# Redesigning a minibinder for a ParB/Sulfiredoxin domain-containing protein

The target is a bacterial ParB/Sulfiredoxin domain-containing protein.

Target sequence: MKTSTKKNNQTKDSIWMKEPEDHDFPAAQDYLELLFEPDEAKKMVEKLKTAPTITKKSKDILRASKLALLPETNIHVKENLKKVQKNKKLSPILLVRGQHELIIADGYHRLCCSYYLTEDLEVPCRLI

Starting binder sequence: MPIVSEAEFERRLERRIKRYLKRLLKNGSGFDPNEIYNSVRYKVQRLYEQYRALVAAEREAAQ

Modelled complex:
Amino acid sequence: MKTSTKKNNQTKDSIWMKEPEDHDFPAAQDYLELLFEPDEAKKMVEKLKTAPTITKKSKDILRASKLALLPETNIHVKENLKKVQKNKKLSPILLVRGQHELIIADGYHRLCCSYYLTEDLEVPCRLI
Amino acid sequence: MPIVSEAEFERRLERRIKRYLKRLLKNGSGFDPNEIYNSVRYKVQRLYEQYRALVAAEREAAQ
Repeated sequence: MKTSTKKNNQTKDSIWMKEPEDHDFPAAQDYLELLFEPDEAKKMVEKLKTAPTITKKSKDILRASKLALLPETNIHVKENLKKVQKNKKLSPILLVRGQHELIIADGYHRLCCSYYLTEDLEVPCRLI
Repeated sequence: MPIVSEAEFERRLERRIKRYLKRLLKNGSGFDPNEIYNSVRYKVQRLYEQYRALVAAEREAAQ
């Protein structure tokens, strides 16, 4: 017996904040510093701070990032689902364009969470 | 795009995973051992896949 949280009344109002939260940028920097030299990661984050917030289809982001949709049982996806159930909003996704793929610097679990709420959701993001 | 060396990536990954595991164990949130194991295993796998993809892309661009 499994109950999806899709079709939650959250579709009446956007589940997304209009802009990123301040703590999202240090989180993105922590992620980027795993992959890039620190000075480069810092430059990327500074660009993310000034980039406009746009929308992209969640399915397109996952495909371009070559990342799988995490299951609802993932502990962080579950945490985000509970957050939305409590009427708290998710911050936009932070993306960096690599040569052959997108890098989700922050927000992968939020992206997966939103998929289970509505599959065809356009999600707010910043892309540099 | 300056990608860190594999040795540096592995050092940074180890540090990140230790910190992550500590937070999961300290949380007291009721996660069972299998949930913790799967979350750590997936995070390691995902980060290695991301790193390898970046390195492969850099090699193709250099050809």

Every structure, contact and ranking on this page is computed, with rankings drawn from how the interfaces of predicted structures score; nothing here has been measured.

## Round 1: Q50M

Position 50 lies in the binder's second helix. In the starting design, which is the first template, Gln50 hydrogen-bonds to the target's Tyr31 and rests against target residues Leu35 and Ile103. The replacement puts a methionine there.

The methionine version ranks lower, so Gln50 stays. Met50 still rests on Leu35 and Ile103 but has no hydrogen bond to Tyr31. The likely cost is that lost polar interaction, which a methionine side chain cannot supply.

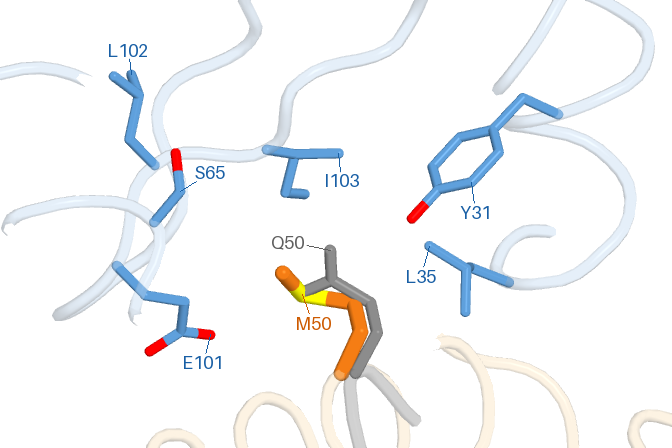
Q50M with target residues Tyr31, Leu35, Glu101 and Ile103; the old side chain is gray, the new one orange and the target's residues blue. Here and below, any dashes link polar atoms that lie close in one sampled model; the discussion ignores those that don't recur across predictions.

## Round 2: F9Q

Phe9 sits in the binder's first helix, with its aromatic ring against Leu35 of the target. Here glutamine takes its place.

This design ranks far lower, and the template is unchanged. The prediction no longer settles on one way of placing the binder, so contacts for Gln9 cannot be read reliably. A plausible reason is that a polar side chain is a poor substitute for a large hydrophobic one facing a leucine.

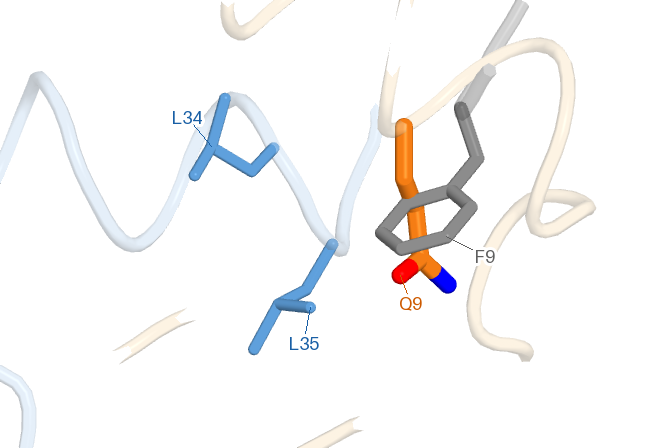
F9Q with target residues Leu34 and Leu35.

## Round 3: P2R

Pro2 belongs to the loop at the start of the binder. Its backbone pairs with the backbone of the target's Glu37, and its side chain leans on the target's Glu40. The replacement is arginine.

With Arg2 the design ranks higher and becomes the new template. The backbone pairing with Glu37 remains, and the longer side chain now lies against both Glu37 and Glu40. Attraction between opposite charges may contribute, though the contacts do not show how much of the gain it explains.

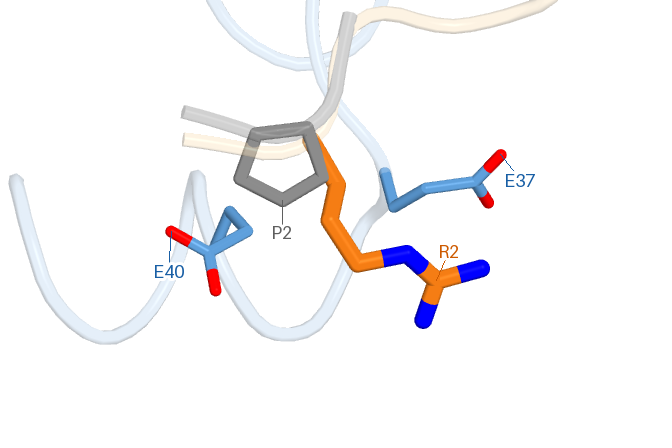
P2R with target residues Glu37 and Glu40.

## Round 4: F31L

Phe31 is in the loop between the binder's two helices, where it touches Ile75 of the target. Leucine is a smaller hydrophobic replacement.

The two designs rank about level, so Phe31 is kept. Leu31 still meets Ile75, although the binder's Leu24, Glu35 and Ser39 lose their contacts with that residue. Elsewhere, the binder's Leu54 gains one with the target's Ile103. The hydrophobic contact at position 31 probably does not depend on an aromatic ring.

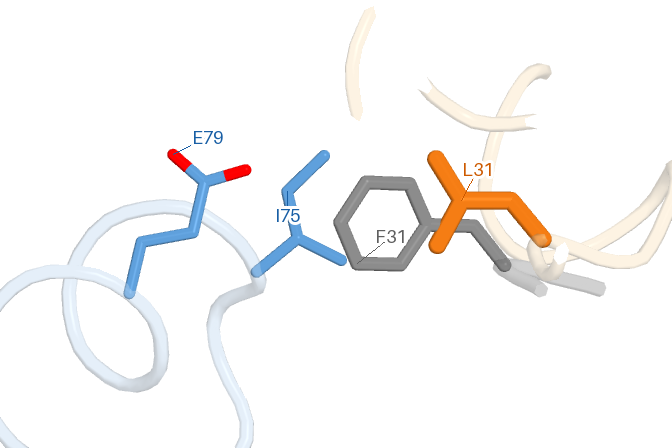
F31L with target residues Ile75 and Glu79.

## Round 5: F31P

The same loop position is changed again, this time from phenylalanine to proline. In the template, Phe31 still has Ile75 of the target as its one contact.

Again there is no real difference in rank, and the template stands. Pro31 also touches Ile75, and no other contact changes. Proline is small but still nonpolar, which may be enough beside an isoleucine.

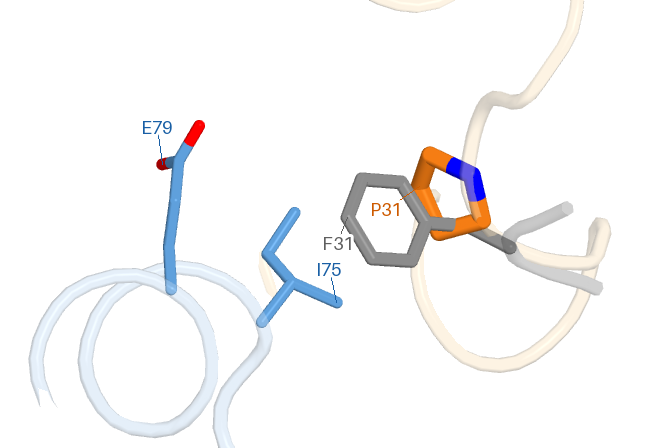
F31P with target residues Ile75 and Glu79.

## Round 6: R16H

Arg16, in the binder's first helix, lies against Asp30 and Leu34 of the target. Histidine is shorter and less strongly basic.

The histidine version ranks higher and is carried forward. His16 keeps the contact with Leu34 but gives up the one with Asp30. Farther away, the side chain of the binder's Arg46 gains a hydrogen bond to the backbone of the target's Ile104. Losing a basic residue's contact with an aspartate would not normally look helpful, so the contacts do not clearly explain this gain.

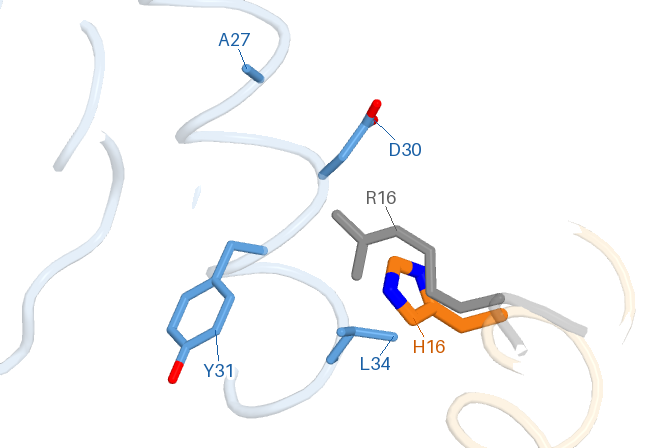
R16H with target residues Asp30, Tyr31 and Leu34.

## Round 7: E60K

Glu60 is near the end of the binder's second helix and hydrogen-bonds to His100 of the target. Lysine reverses its charge.

The change leaves the ranking about where it was, and Glu60 remains in the template. Lys60 has no lasting contact with the target. Among the binder's other residues, Tyr42 now touches Pro71 and Arg46 hydrogen-bonds to Tyr31, while Gln50 loses its own bond to Tyr31. The hydrogen bond to His100 appears to contribute little to the predicted result.

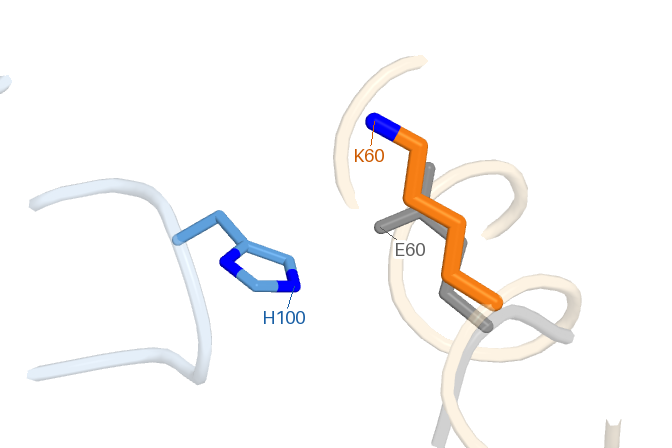
E60K with target residue His100.

## Round 8: Q50N

This round returns to position 50. In the current template, Gln50 hydrogen-bonds to Tyr31 and Glu101 of the target and lies against Leu35 and Ile103. Asparagine carries the same amide group on a shorter side chain.

Asn50 ranks higher and enters the template. It keeps all of those contacts, and its backbone adds a hydrogen bond to Glu101. Nearby, the binder's Arg46 gains a bond to Tyr31 and Leu47 a contact with Leu35, while Glu35 exchanges a salt bridge with Lys78 for contact with Thr73. Keeping the polar group probably matters, since methionine lacks it and ranked lower.

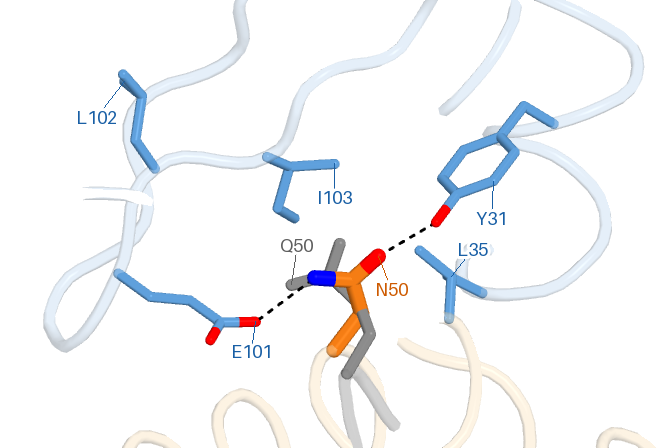
Q50N with target residues Tyr31, Leu35, Glu101 and Ile103.

## Round 9: Y42S

Tyr42, in the second helix of the binder, lies against the target's Leu70. Serine removes the ring and leaves a much smaller side chain.

The outcome is roughly a tie, and Tyr42 is retained. Ser42 only just reaches Leu70 and Tyr108 of the target. The large aromatic side chain therefore seems to add little here, despite its visible contact.

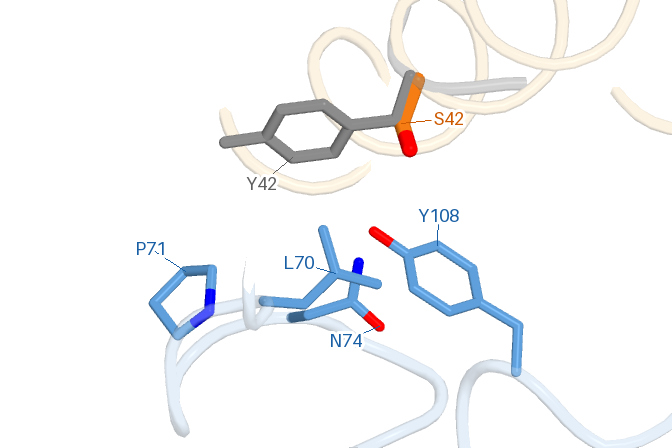
Y42S with target residues Leu70, Pro71 and Tyr108.

## Round 10: V4I

Val4 is in the binder's opening loop. Its backbone pairs with that of the target's Leu35, and its side chain touches Leu35, Phe36 and Glu37. Isoleucine is slightly larger but equally nonpolar.

Isoleucine neither raises nor lowers the rank appreciably, so Val4 stays. Ile4 reproduces every contact of Val4. The binder's Arg2 loses a salt bridge with Glu40, and its Arg12 no longer touches Leu34. The close similarity of the two side chains is a sensible explanation for the level result.

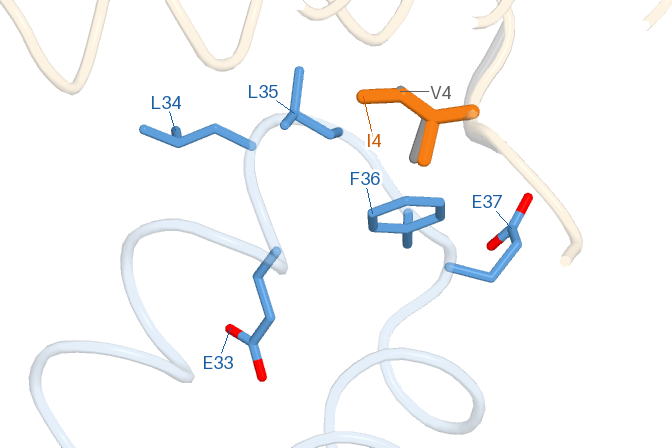
V4I with target residues Leu35, Phe36 and Glu37.

## Round 11: R46N

Arg46 is in the middle of the binder's second helix. It hydrogen-bonds to the target's Tyr31 and to the backbone of Ile104, and also lies against Tyr31, Leu67 and Tyr108. Asparagine is shorter and uncharged.

This replacement ranks lower and is not carried forward. Asn46 touches Leu67 and Tyr108 and hydrogen-bonds to Tyr108, but loses Tyr31 and Ile104. The binder's Asn50 also loses its hydrogen bonding to Glu101. The shorter side chain probably cannot span the same set of partners.

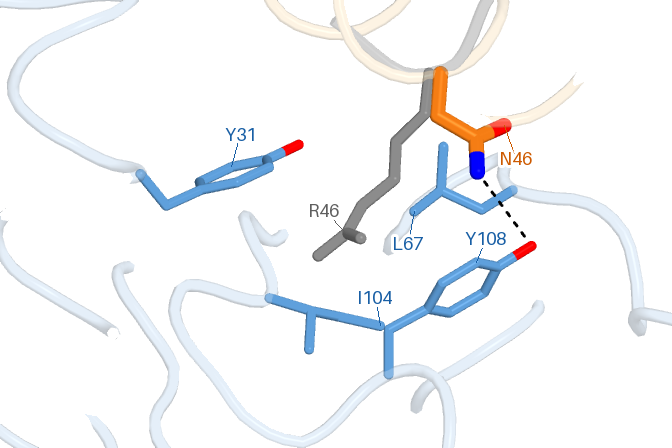
R46N with target residues Tyr31, Leu67, Ile104 and Tyr108.

## Round 12: F31Y

Loop residue Phe31 still touches the target's Ile75. Tyrosine keeps the aromatic ring and adds a hydroxyl group.

The tyrosine version ranks about equal to the template, which does not change. Tyr31 of the binder holds the contact with Ile75, while the binder's Arg2 loses its packing against Glu40. The added hydroxyl finds no listed partner on the target, in keeping with the lack of a clear effect.

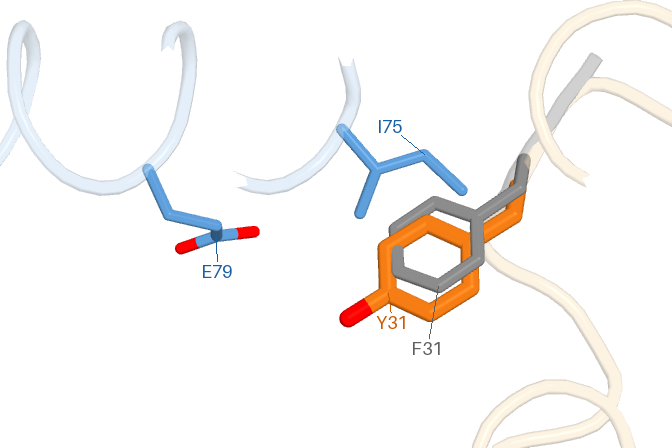
F31Y with target residues Ile75 and Glu79.

## Round 13: L54K

Leu54, in the binder's second helix, fits against three target residues: Leu35, Phe36 and Ile103. Lysine brings a positive charge to this nonpolar setting.

The design ranks far lower, and Leu54 is kept. Lys54 touches only Phe36. The binder's Arg2 loses its backbone pairing with Glu37 and its salt bridges with Asp39 and Glu40, although new contacts form around the binder's first helix. A charged side chain is likely a poor match for this hydrophobic patch.

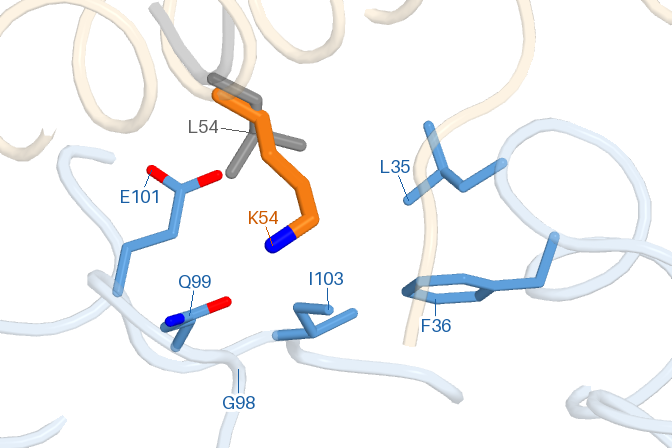
L54K with target residues Leu35, Phe36 and Ile103, the old binder laid onto the new pose.

## Round 14: L54F

The same leucine, with the same three target contacts, now gives way to phenylalanine. This replacement is still hydrophobic, but bulkier and aromatic.

It too ranks far lower, leaving the template as it was. Phe54 touches Gly98 and Ile103 of the target but loses Leu35 and Phe36. The binder's Arg2 again loses its backbone pairing with Glu37, along with a salt bridge to Glu40. The larger ring probably does not fit where leucine does, so being hydrophobic is not sufficient.

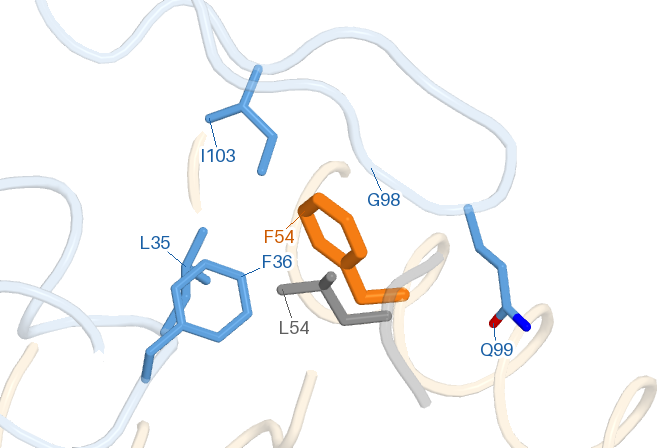
L54F with target residues Leu35, Phe36, Gly98 and Ile103.

## Round 15: R12K

Arg12 is in the binder's first helix. Its side chain hydrogen-bonds to the backbone of the target's Glu33 and lies against Leu34. Lysine is also long and positively charged.

The ranking hardly moves, and Arg12 remains. Lys12 makes the same hydrogen bond and the same contact with Leu34. The two basic side chains appear interchangeable here in the predictions.

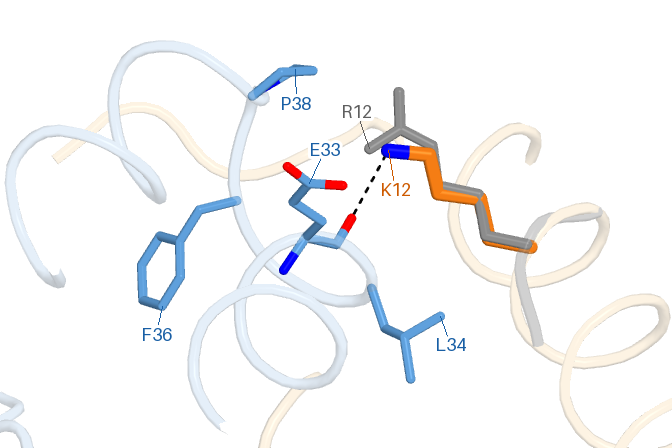
R12K with target residues Glu33 and Leu34.

## Round 16: A56E

Ala56 lies late in the binder's second helix, at the fringe of the interface, only just within reach of the target's His100. Glutamate is larger and negatively charged.

The new version ranks on a par with the template, so alanine stays. Glu56 lies more fully against His100, yet this brings no clear predicted benefit. One extra contact at the edge may simply count for little.

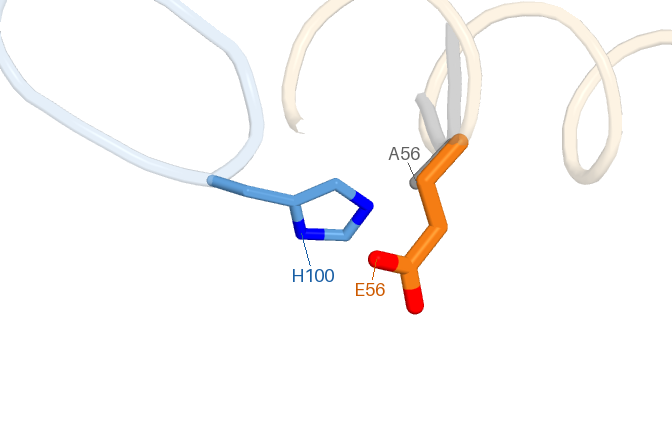
A56E with target residue His100.

## Round 17: R2V

Arg2 forms salt bridges with the target's Asp39 and Glu40, touches Glu40, and pairs through its backbone with Glu37. Valine keeps none of the charge.

Valine ranks about the same, and Arg2 is retained. Val2 preserves the backbone pairing and touches Glu37, but the salt bridges are gone. The arginine's charge therefore does not seem essential, and the earlier gain over proline cannot confidently be credited to it.

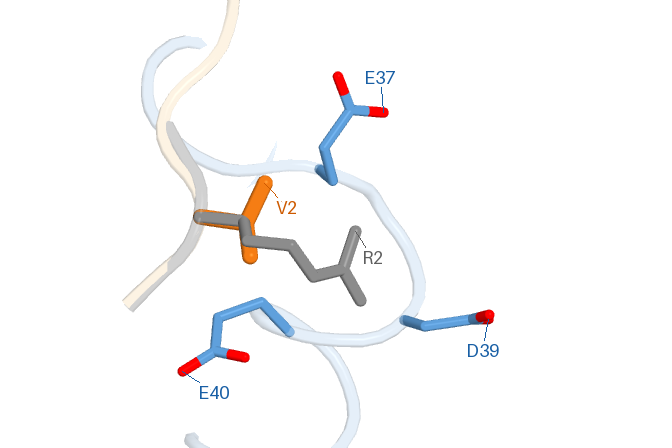
R2V with target residues Glu37, Asp39 and Glu40.

## Round 18: Y20K

Tyr20, in the binder's first helix, hydrogen-bonds to His76 of the target and lies against it. Lysine exchanges the ring for a flexible, charged chain.

No clear difference in rank follows, and the template keeps Tyr20. Lys20 retains a hydrogen bond to His76 but not the packing. The binder's Ser39 also bonds to His76, and its Lys43 now touches Tyr31. The preserved hydrogen bond and these new contacts may offset the loss of the ring.

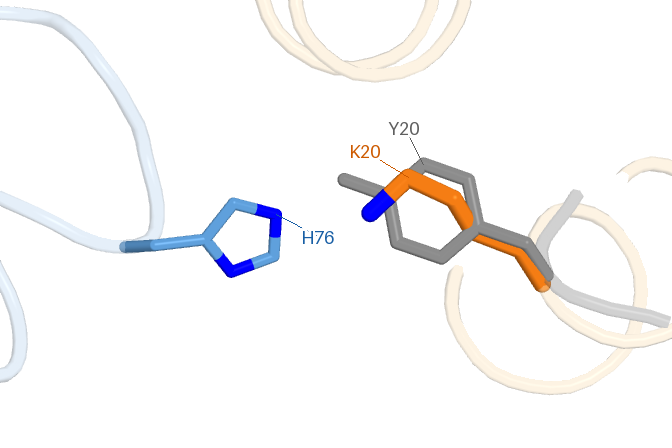
Y20K with target residue His76.

## Round 19: Y48K

Tyr48 is in the binder's second helix but has no lasting contact with the target. The replacement is lysine.

Lysine ranks level with tyrosine, and the template is unchanged. Lys48 makes no lasting contact either, although the binder's Arg2 loses its packing against Glu40. With neither side chain engaging the target, a small effect is unsurprising.

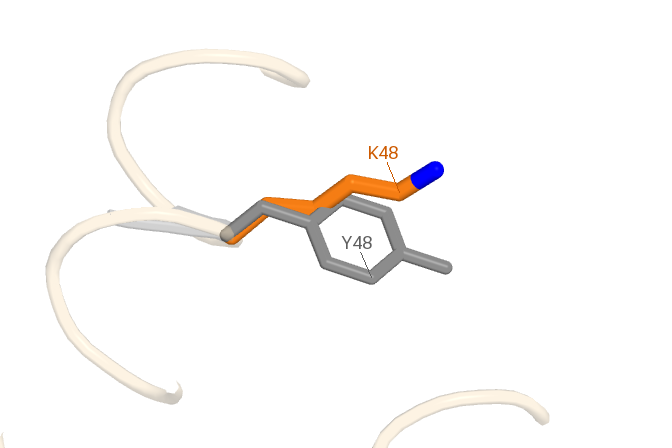
Y48K, with no target residue close enough to be drawn.

## The final design

The best design combines P2R, R16H and Q50N. It ranks far higher than the starting design, and its predicted interface is confident.

Final binder sequence: MRIVSEAEFERRLERHIKRYLKRLLKNGSGFDPNEIYNSVRYKVQRLYENYRALVAAEREAAQ

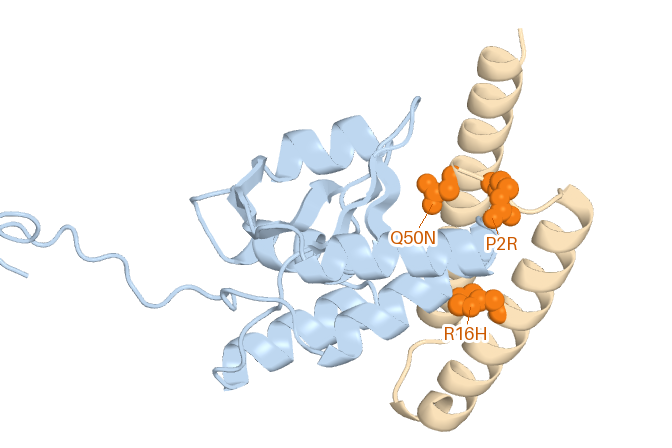
The whole final complex, with the target pale blue, the binder pale orange, and the side chains that differ from the start shown as orange spheres.

## What this target wants from a binder

The predictions favor a hydrophobic core against the target's Leu35, Phe36 and Ile103. Binder position 54 is the most demanding one tested: leucine suits it, while charged lysine and bulkier phenylalanine both rank far lower. Position 9 favors phenylalanine against Leu35, and polar glutamine is best avoided.

Around that core, the second helix needs well-placed polar groups. Position 50 favors asparagine, then glutamine, with methionine lower: an amide that reaches Tyr31 while the residue still touches Leu35 and Ile103. Position 46 favors a long, basic arginine that connects Tyr31, Leu67, Tyr108 and the backbone of Ile104; asparagine falls short.

In the first helix, position 16 favors histidine over arginine, for reasons the contacts leave open. In the opening loop, arginine at position 2 outranks proline, but valine matches arginine, so a positive charge near Glu37, Asp39 and Glu40 is an option, not a proven need.

Other positions are more forgiving. Position 31 accepts several nonpolar or aromatic residues beside Ile75, position 12 accepts either arginine or lysine, and position 4 accepts valine or isoleucine. The single replacements tried at 20, 42, 48, 56 and 60 also make little difference. A visible contact is therefore not proof of importance: the predictions favor protecting the core and its polar neighbors before adding contacts at the edge.